# Shaping a minibinder against an NTF2 family protein

The target is a nuclear transport factor 2 (NTF2) family protein from Chitinophagaceae, and the sequence used may be one domain of it.

Target sequence: MSNQPNEARIEQDLNELIQYLVGFCADLIEKYGEFFPVGAYLDVSGGLVPLGVYEGNEQPESAAVIAQYQKVFGKLVAQGSATAWAIAWDARVTGENYPEGTDAVVLDTWHGLAKRQVQYTFPYHLEEGIATFPDNWWGVYTDEENIQ

The site spans several structural elements. The target's helices supply nonpolar residues such as Phe24, Tyr32, Val72 and Leu76, along with the charges of Asp27, Lys31, Lys71 and Lys75. A strand running from Val49 to Val53 leads into a loop at Tyr54, and another loop carries Phe36.

The binder is a 65-residue minibinder with two main helices.

Starting sequence: QNPNFSMDKEIYDIIKFQLKLYQKLLKKTTDPELREKIKAVIKSSKELLEEGEYTGEQTFDFSLN

Folding the sequences together gives this model.
Amino acid sequence: MSNQPNEARIEQDLNELIQYLVGFCADLIEKYGEFFPVGAYLDVSGGLVPLGVYEGNEQPESAAVIAQYQKVFGKLVAQGSATAWAIAWDARVTGENYPEGTDAVVLDTWHGLAKRQVQYTFPYHLEEGIATFPDNWWGVYTDEENIQ
Amino acid sequence: QNPNFSMDKEIYDIIKFQLKLYQKLLKKTTDPELREKIKAVIKSSKELLEEGEYTGEQTFDFSLN
């Protein structure tokens, strides 16, 4: 059933990327506290491919690293090598449940079958070297490409 | 299904530079679970460079650890 279950396939693919990257970020948060963004994509076989992208220094600004990931992933998509991707980073964010702010893992996600792309935000707090993620994450649409 | 992957020189150079930084990070990381994830990034990056180099420059790469 290739076309009718696109939503199920999109959810499954994005969940795989999100689970991998949030787990990676949790490890980095627990070990280092604050860190550079991380990313991964799904290849045409559905294999998860983690990828490292830095600018040319050891402590680059997150925005610059995110931009480099977007450039690499955009090329991989254009060449038919990636079907979905995600970029995760550490940020301080506000939202309806966090008017004073919270630490969060933020992910930009992209899926080739999706009508709209989503940014996910997973609040966390670090206590005694353990990062915990409350069950109050949210998603926001970042693009309406497939509607047009 | 599509085995052809090509990588322009700018993207190739970005990944090659980042691979060196991840290798330095691995050397300084002692946590086993984090080391495993860093190693996965290094492995994927090496595989991507080998594919790009093979299709773009017909050069032999003798890979480093």
């Amino acid at each position: 059933m290739s076309n009718q279950p696109n939503e199920a396939r999109i959810e499954q693919d994005l969940n795989e990327l999100i689970q991998y990257l949030v787990g990676f970020c949790a490890d980095l948060i627990e070990k280092y506290g604050e860190f550079f963004p991380v990313g991964a994509y799904l290849d045409v076989s559905g294999g998860l491919v983690p990828l490292g992208v830095y600018e040319g220094n050891e402590q680059p600004e997150s925005a610059a690293v995110i931009a480099q990931y977007q450039k690499v992933f955009g090329k991989l998509v254009a060449q038919g090598s990636a079907t979905a991707w995600a970029i995760a980073w550490d940020a301080r964010v506000t939202g309806e449940n966090y008017p004073e702010g919270t630490d969060a893992v933020v992910l930009d996600t992209w899926h080739g079958l999706a009508k709209r792309q989503v940014q996910y935000t997973f609040p966390y707090h670090l206590e005694e070297g353990i990062a915990t993620f409350p069950d109050n994450w949210w998603g926001v649409y970042t693009d309406e490409e497939n509607i047009q | 299904q599509n085995p052809n992957f090509s990588m322009d020189k700018e993207i190739y150079d970005i990944i090659k530079f980042q691979l060196k930084l991840y290798q330095k990070l691995l050397k300084k990381t002692t946590d086993p679970e984090l080391r495993e994830k860093i190693k996965a990034v290094i492995k994927s990056s090496k595989e991507l460079l080998e594919e790009g180099e093979y299709t773009g420059e017909q050069t032999f790469d003798f890979s480093l650890n």

Every structure here is computed, and every verdict on binding comes from a prediction of the interface, not a measurement. Each design mutates the reference, meaning the best binder so far, and is compared with it. The first reference is the starting sequence, which the prediction cannot place reliably on the target.

## 1. Leu25 to Glu, Ser45 to Ala and Thr55 to Ile

With Leu25 to Glu in the first helix, Ser45 to Ala in the second and Thr55 to Ile in a loop, the design underperforms in silico. Its placement remains uncertain, so contacts cannot explain the decline, and no single mutation can be blamed. All are dropped.

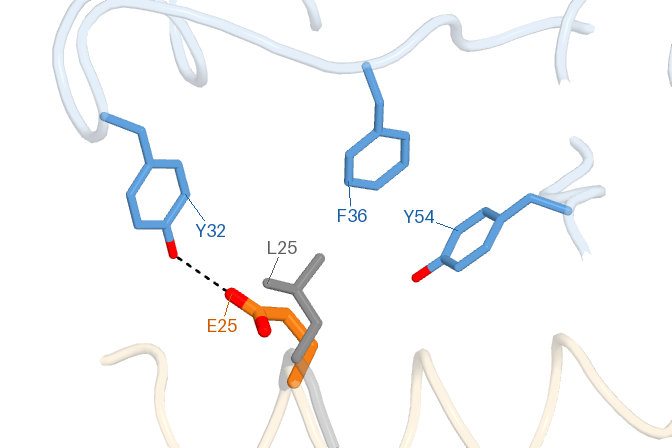
Leu25 to Glu near target Tyr32, Phe36 and Tyr54, with the old side chain gray, the new one orange and target residues blue. Dashes in these pictures mark polar contacts in a single prediction; the text follows the consensus of the predictions, so the two can differ.

## 2. Ser45 to Ile

Ser45 to Ile, on its own, has a negative predicted effect. A bulky, branched hydrocarbon replaces a small hydroxyl group in the second helix. Neither version has a dependable binding mode, so the cause stays open. Ser45 is kept.

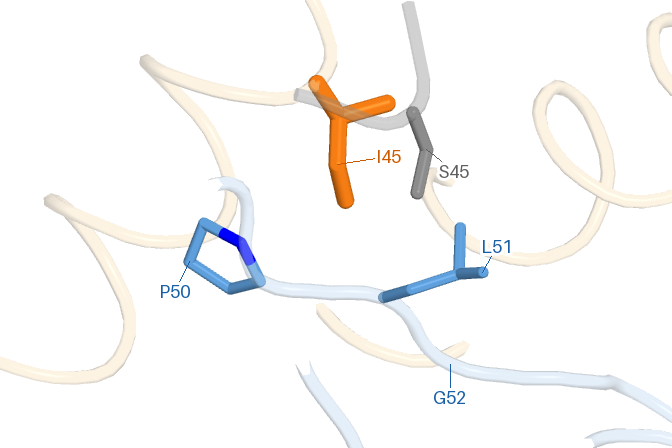
Ser45 to Ile near target Pro50, Leu51 and Gly52.

## 3. Lys24 to Glu

Changing Lys24 to Glu leaves the modelled interaction about the same. The new glutamate, in the first helix, finds no lasting partner on the target, which may be why reversing the charge matters so little. The reference is unchanged.

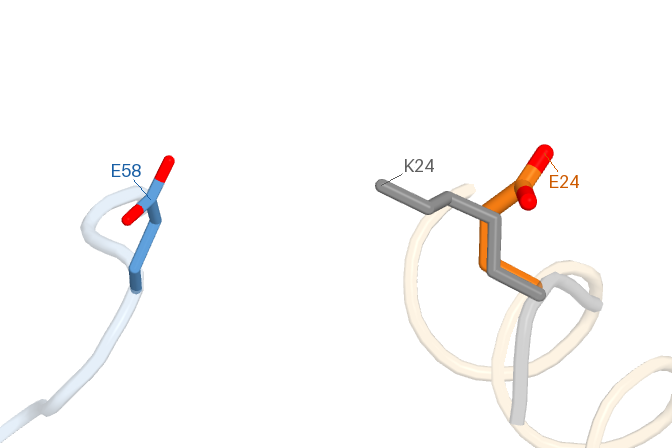
Lys24 to Glu near target Glu58.

## 4. Met7 to Phe

The predicted effect of Met7 to Phe is neutral. An aromatic ring replaces a flexible chain in the loop before the first helix, but the binder still has no settled position. Met7 stays.

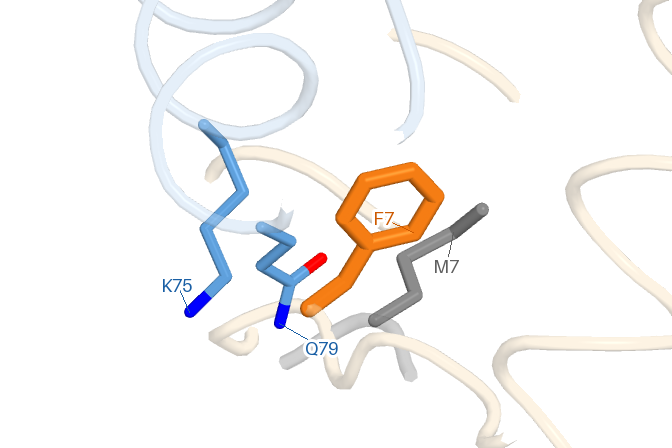
Met7 to Phe near target Lys75 and Gln79.

## 5. Leu21 to Phe

Leu21 to Phe outperforms the reference in silico. The binder now takes a defined position, with the new ring on its first helix resting against target Phe36 and Tyr54. Aromatic side chains offer each other broad nonpolar surfaces, which plausibly helps here. This design becomes the reference.

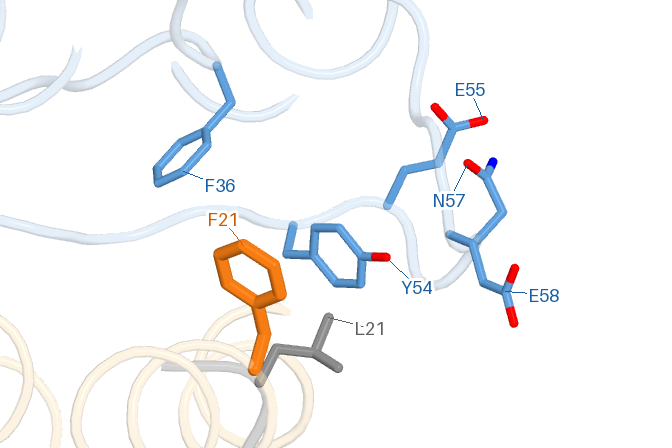
Leu21 to Phe near target Phe36 and Tyr54.

## 6. Ala40 to Ile

With Ala40 to Ile, the modelled interaction gets weaker. The alanine, in the second helix, only grazes target Tyr20 and Pro50, and with isoleucine the placement becomes uncertain. A light contact need not mean spare room: the larger side chain may crowd the surface. Ala40 is retained.

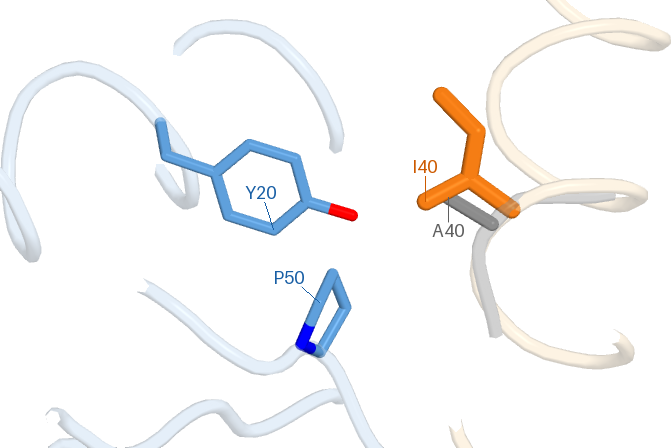
Ala40 to Ile near target Tyr20 and Pro50.

## 7. Tyr22 to His

Tyr22 to His underperforms in silico. From the first helix, the tyrosine lies against target Phe36 and Gly52, where the lack of a side chain leaves backbone accessible to a flat ring. With histidine, the defined binding mode is lost, perhaps because its smaller, more polar ring covers that patch poorly. Tyr22 stays.

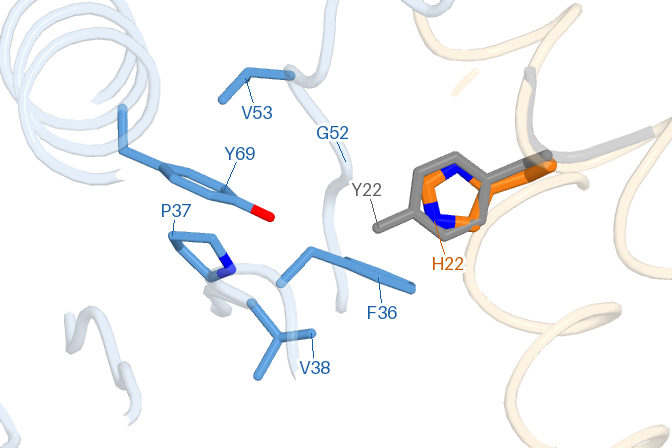
Tyr22 to His near target Phe36, Gly52 and Val53.

## 8. Phe21 to Ala

Phe21 to Ala performs about as well as the reference in silico. Alanine still touches target Tyr54 but no longer reaches Phe36. Elsewhere, binder Gln18 loses contact with target Tyr54, and binder Leu25 with target Tyr32.

This qualifies design 5. Since alanine also serves, the ring cannot be essential, and that gain may owe something to removing leucine. The contacts do not settle the question. Phe21 remains in the reference.

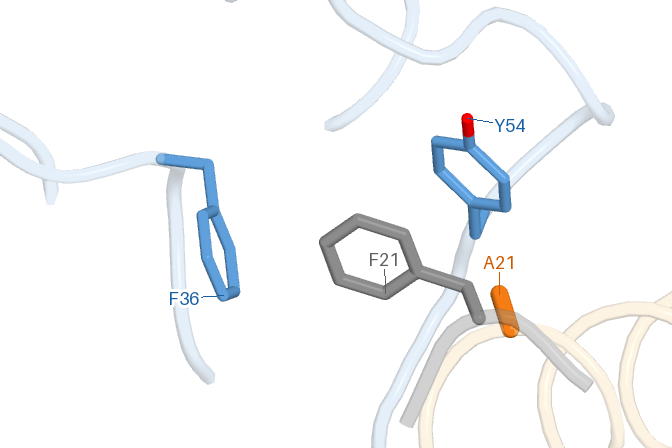
Phe21 to Ala near target Phe36 and Tyr54.

## 9. Glu10 to Ile

For Glu10 to Ile, the predicted effect is negative. The glutamate, early in the first helix, lies along target Lys71 and forms a salt bridge with it. Isoleucine cannot pair with that positive charge, a likely reason the binder no longer docks reliably. Glu10 is kept.

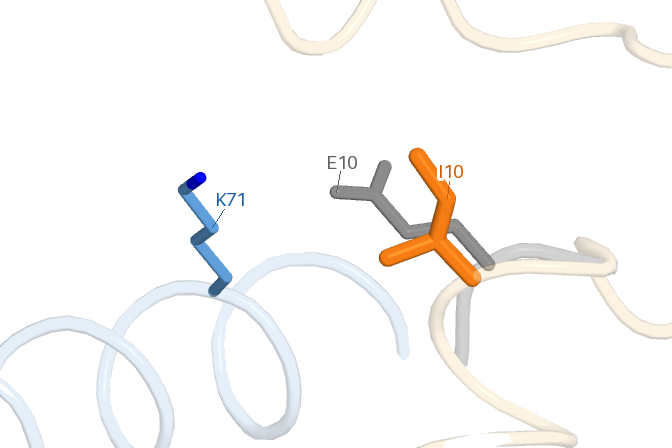
Glu10 to Ile near target Lys71.

## 10. Tyr22 to Leu

The modelled interaction weakens with Tyr22 to Leu. The tyrosine's fit against target Phe36 and Gly52 gives way to an uncertain placement. Histidine offered a ring and leucine offers hydrophobicity, yet neither substitutes, suggesting that this patch prefers tyrosine's size and shape. The mutation is discarded.

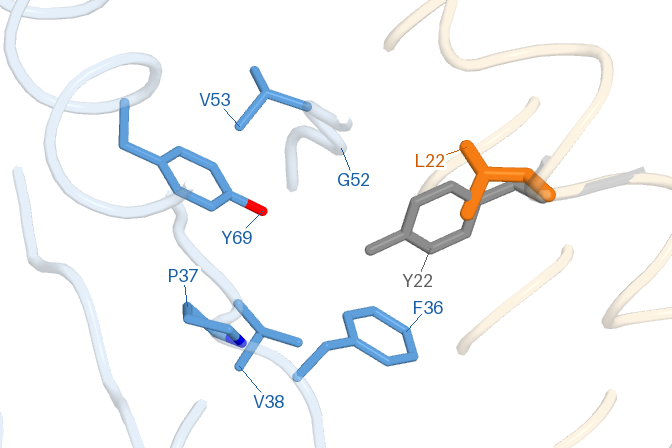
Tyr22 to Leu near target Phe36, Gly52 and Val53.

## 11. Lys37 to Met

Lys37 to Met underperforms the reference in silico. This lysine in the second helix does two jobs: its hydrocarbon stem rests on target Phe24, and its charged tip pairs with target Asp27. Methionine resembles the stem but lacks the charge, and the binding mode becomes doubtful. The salt bridge therefore seems to matter, and Lys37 stays.

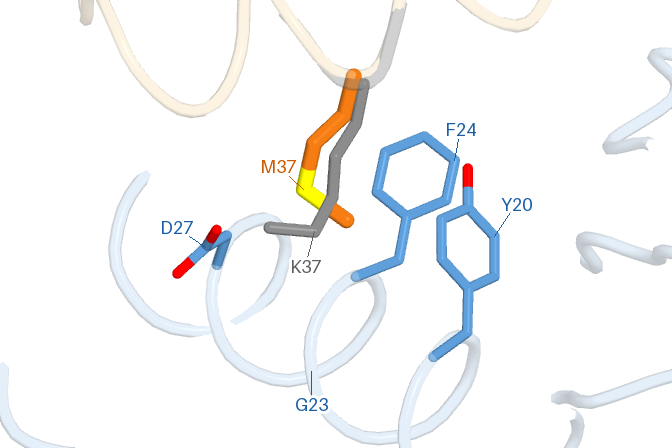
Lys37 to Met near target Phe24 and Asp27.

## 12. Ile14 to Ser, Ile15 to Leu and Ser44 to Gly

Together, Ile14 to Ser, Ile15 to Leu and Ser44 to Gly make the modelled interaction stronger. In the first helix, Ile14 sits against target Val53, Gln68 and Val72. Serine keeps contact with Gln68 and adds a hydrogen bond to the backbone of target Tyr54. Leu15 brushes target Leu51 and Gly52, whereas Ile15 has no consistent partner.

In the second helix, Gly44 trades serine's contact with target Pro50 for a light approach to Val49, Pro50 and Leu51. Meanwhile, binder Leu25 loses contact with target Phe36, and binder Asp31 with target Lys31.

Smaller residues may let the helices settle closer to the target's strand, but the credit cannot be divided. All three mutations enter the reference.

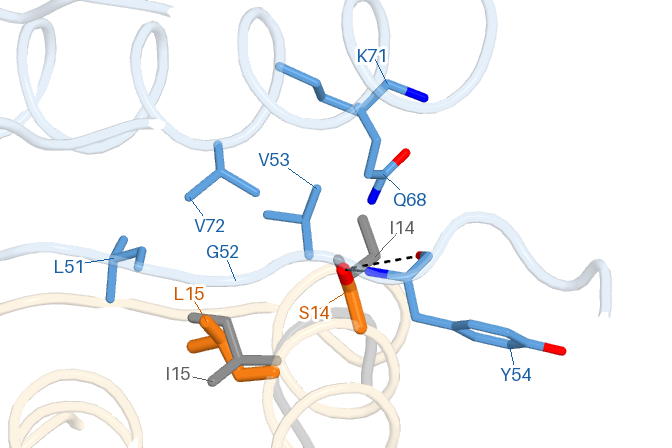
Ile14 to Ser and Ile15 to Leu near target Leu51, Gly52, Val53, Tyr54 and Gln68.

## 13. Asp8 to Ile

Asp8 to Ile has a strongly negative predicted effect. The aspartate, in the loop before the first helix, forms a salt bridge with target Lys75. With isoleucine, the binder has no dependable placement. Losing the charge pair is a plausible cause, although an aspartate here may also stabilize the start of the helix. Asp8 is kept.

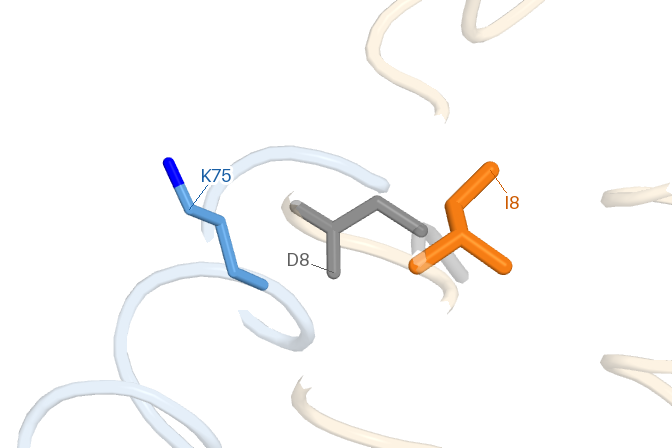
Asp8 to Ile near target Lys75.

## 14. Leu48 to Met

With Leu48 to Met, the design underperforms in silico. The leucine, late in the second helix, touches target Leu51. Methionine keeps that contact and extends to target Tyr41 and Leu76, while binder Ser45 gains a hydrogen bond to the backbone of target Gly52. These additions do not explain the decline, and they show that more contacts need not give a better prediction. Leu48 stays.

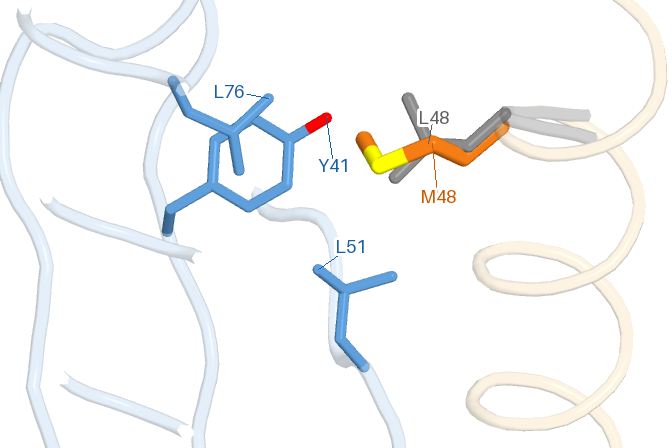
Leu48 to Met near target Tyr41, Leu51 and Leu76.

## 15. Glu10 to Thr

Glu10 to Thr weakens the modelled interaction. The salt bridge to target Lys71 disappears, and threonine only skims target Gln68 and Lys71. Binder Asp31 gains a salt bridge to target Lys31, but the design still falls short. With both a nonpolar and a polar replacement faring worse, position 10 appears to need glutamate's charge, its reach or both. Glu10 remains.

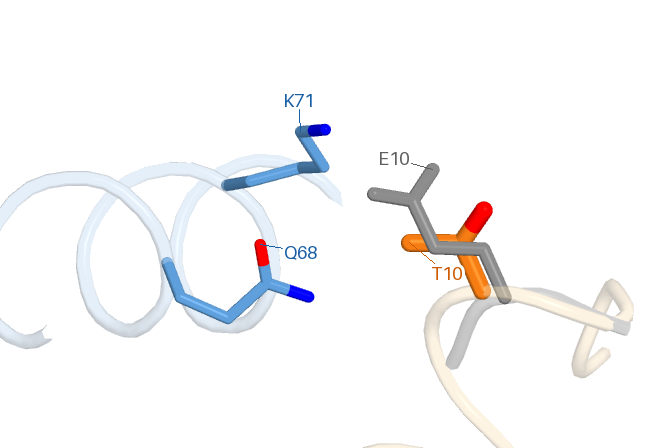
Glu10 to Thr near target Gln68 and Lys71.

## 16. Gln18 to Gly

Gln18 to Gly outperforms the reference in silico by a wide margin. The glutamine, midway along the first helix, lies against target Gly52, Val53 and Tyr54, which glycine touches only lightly.

The gains appear at its neighbours. Binder Ser14 exchanges its earlier hydrogen bond for a backbone-to-backbone one with target Tyr54. Binder Glu10 gains a hydrogen bond to target Gln68, and binder Phe17 meets target Glu55. Glycine usually destabilizes a helix, but here removing the side chain probably lets the backbones draw closer. This design becomes the reference.

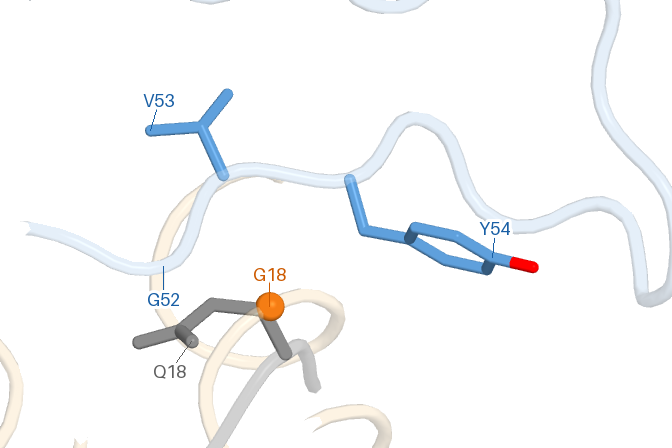
Gln18 to Gly near target Gly52, Val53 and Tyr54.

## 17. Phe5 to Val, Ile11 to Met and Leu48 to Tyr

Combining Phe5 to Val, Ile11 to Met and Leu48 to Tyr makes the modelled interaction much weaker. In the opening loop, Phe5 covers target Lys75 and Leu76, while valine makes no persistent contact. Position 11 shifts from target Lys71 and Val72 to Val72 and Lys75. Tyr48 keeps leucine's contact with target Leu76 but loses Leu51, and binder Glu10 no longer lies along target Lys71.

Nonpolar packing appears to loosen across this end of the interface, though no mutation can be singled out. None is carried forward.

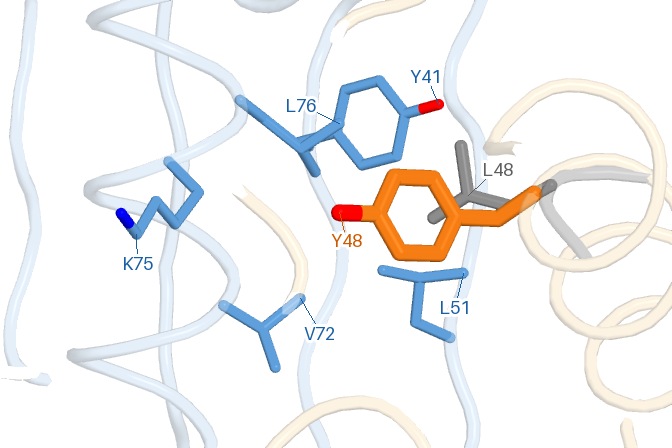
Leu48 to Tyr near target Tyr41, Leu51 and Leu76.

## What this target wants from a binder

The best overall is design 16, which carries Ile14 to Ser, Ile15 to Leu, Gln18 to Gly, Leu21 to Phe and Ser44 to Gly. It far outperforms the starting sequence in silico, and its interface is predicted with confidence.

Final sequence: QNPNFSMDKEIYDSLKFGLKFYQKLLKKTTDPELREKIKAVIKGSKELLEEGEYTGEQTFDFSLN

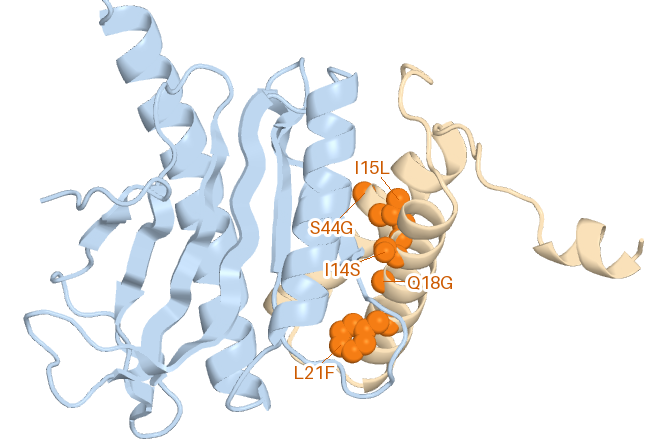
The final complex, with the target pale blue, the binder pale orange and side chains that differ from the start shown as orange spheres.

The predictions favor small residues where the first helix crosses target Gly52 to Tyr54. Gly18 has the clearest support, while Ser14, Leu15 and Gly44 are supported only as a group. On the second helix, Ala40 is preferred to a bulkier isoleucine.

Around that close approach, they favor well-fitted nonpolar surfaces. Binder Tyr22 covers target Phe36 and Gly52, and binder Leu48 meets target Leu51 and Leu76. Position 21 accepts phenylalanine or alanine. Binder Phe5, Ile11, Phe17, Leu25, Leu34 and Val41 extend the packing, though none is tested alone.

They also favor complementary charges: binder Glu10 for target Lys71, and binder Lys37 for target Asp27. Binder Asp8 is worth keeping too, although its salt bridge to target Lys75 is not among the final model's contacts.

The changes to avoid, by these predictions, are neutralizing those charges, replacing Tyr22 with histidine or leucine, adding bulk at positions 18 or 40, and swapping Leu48 for methionine merely to reach more of the target.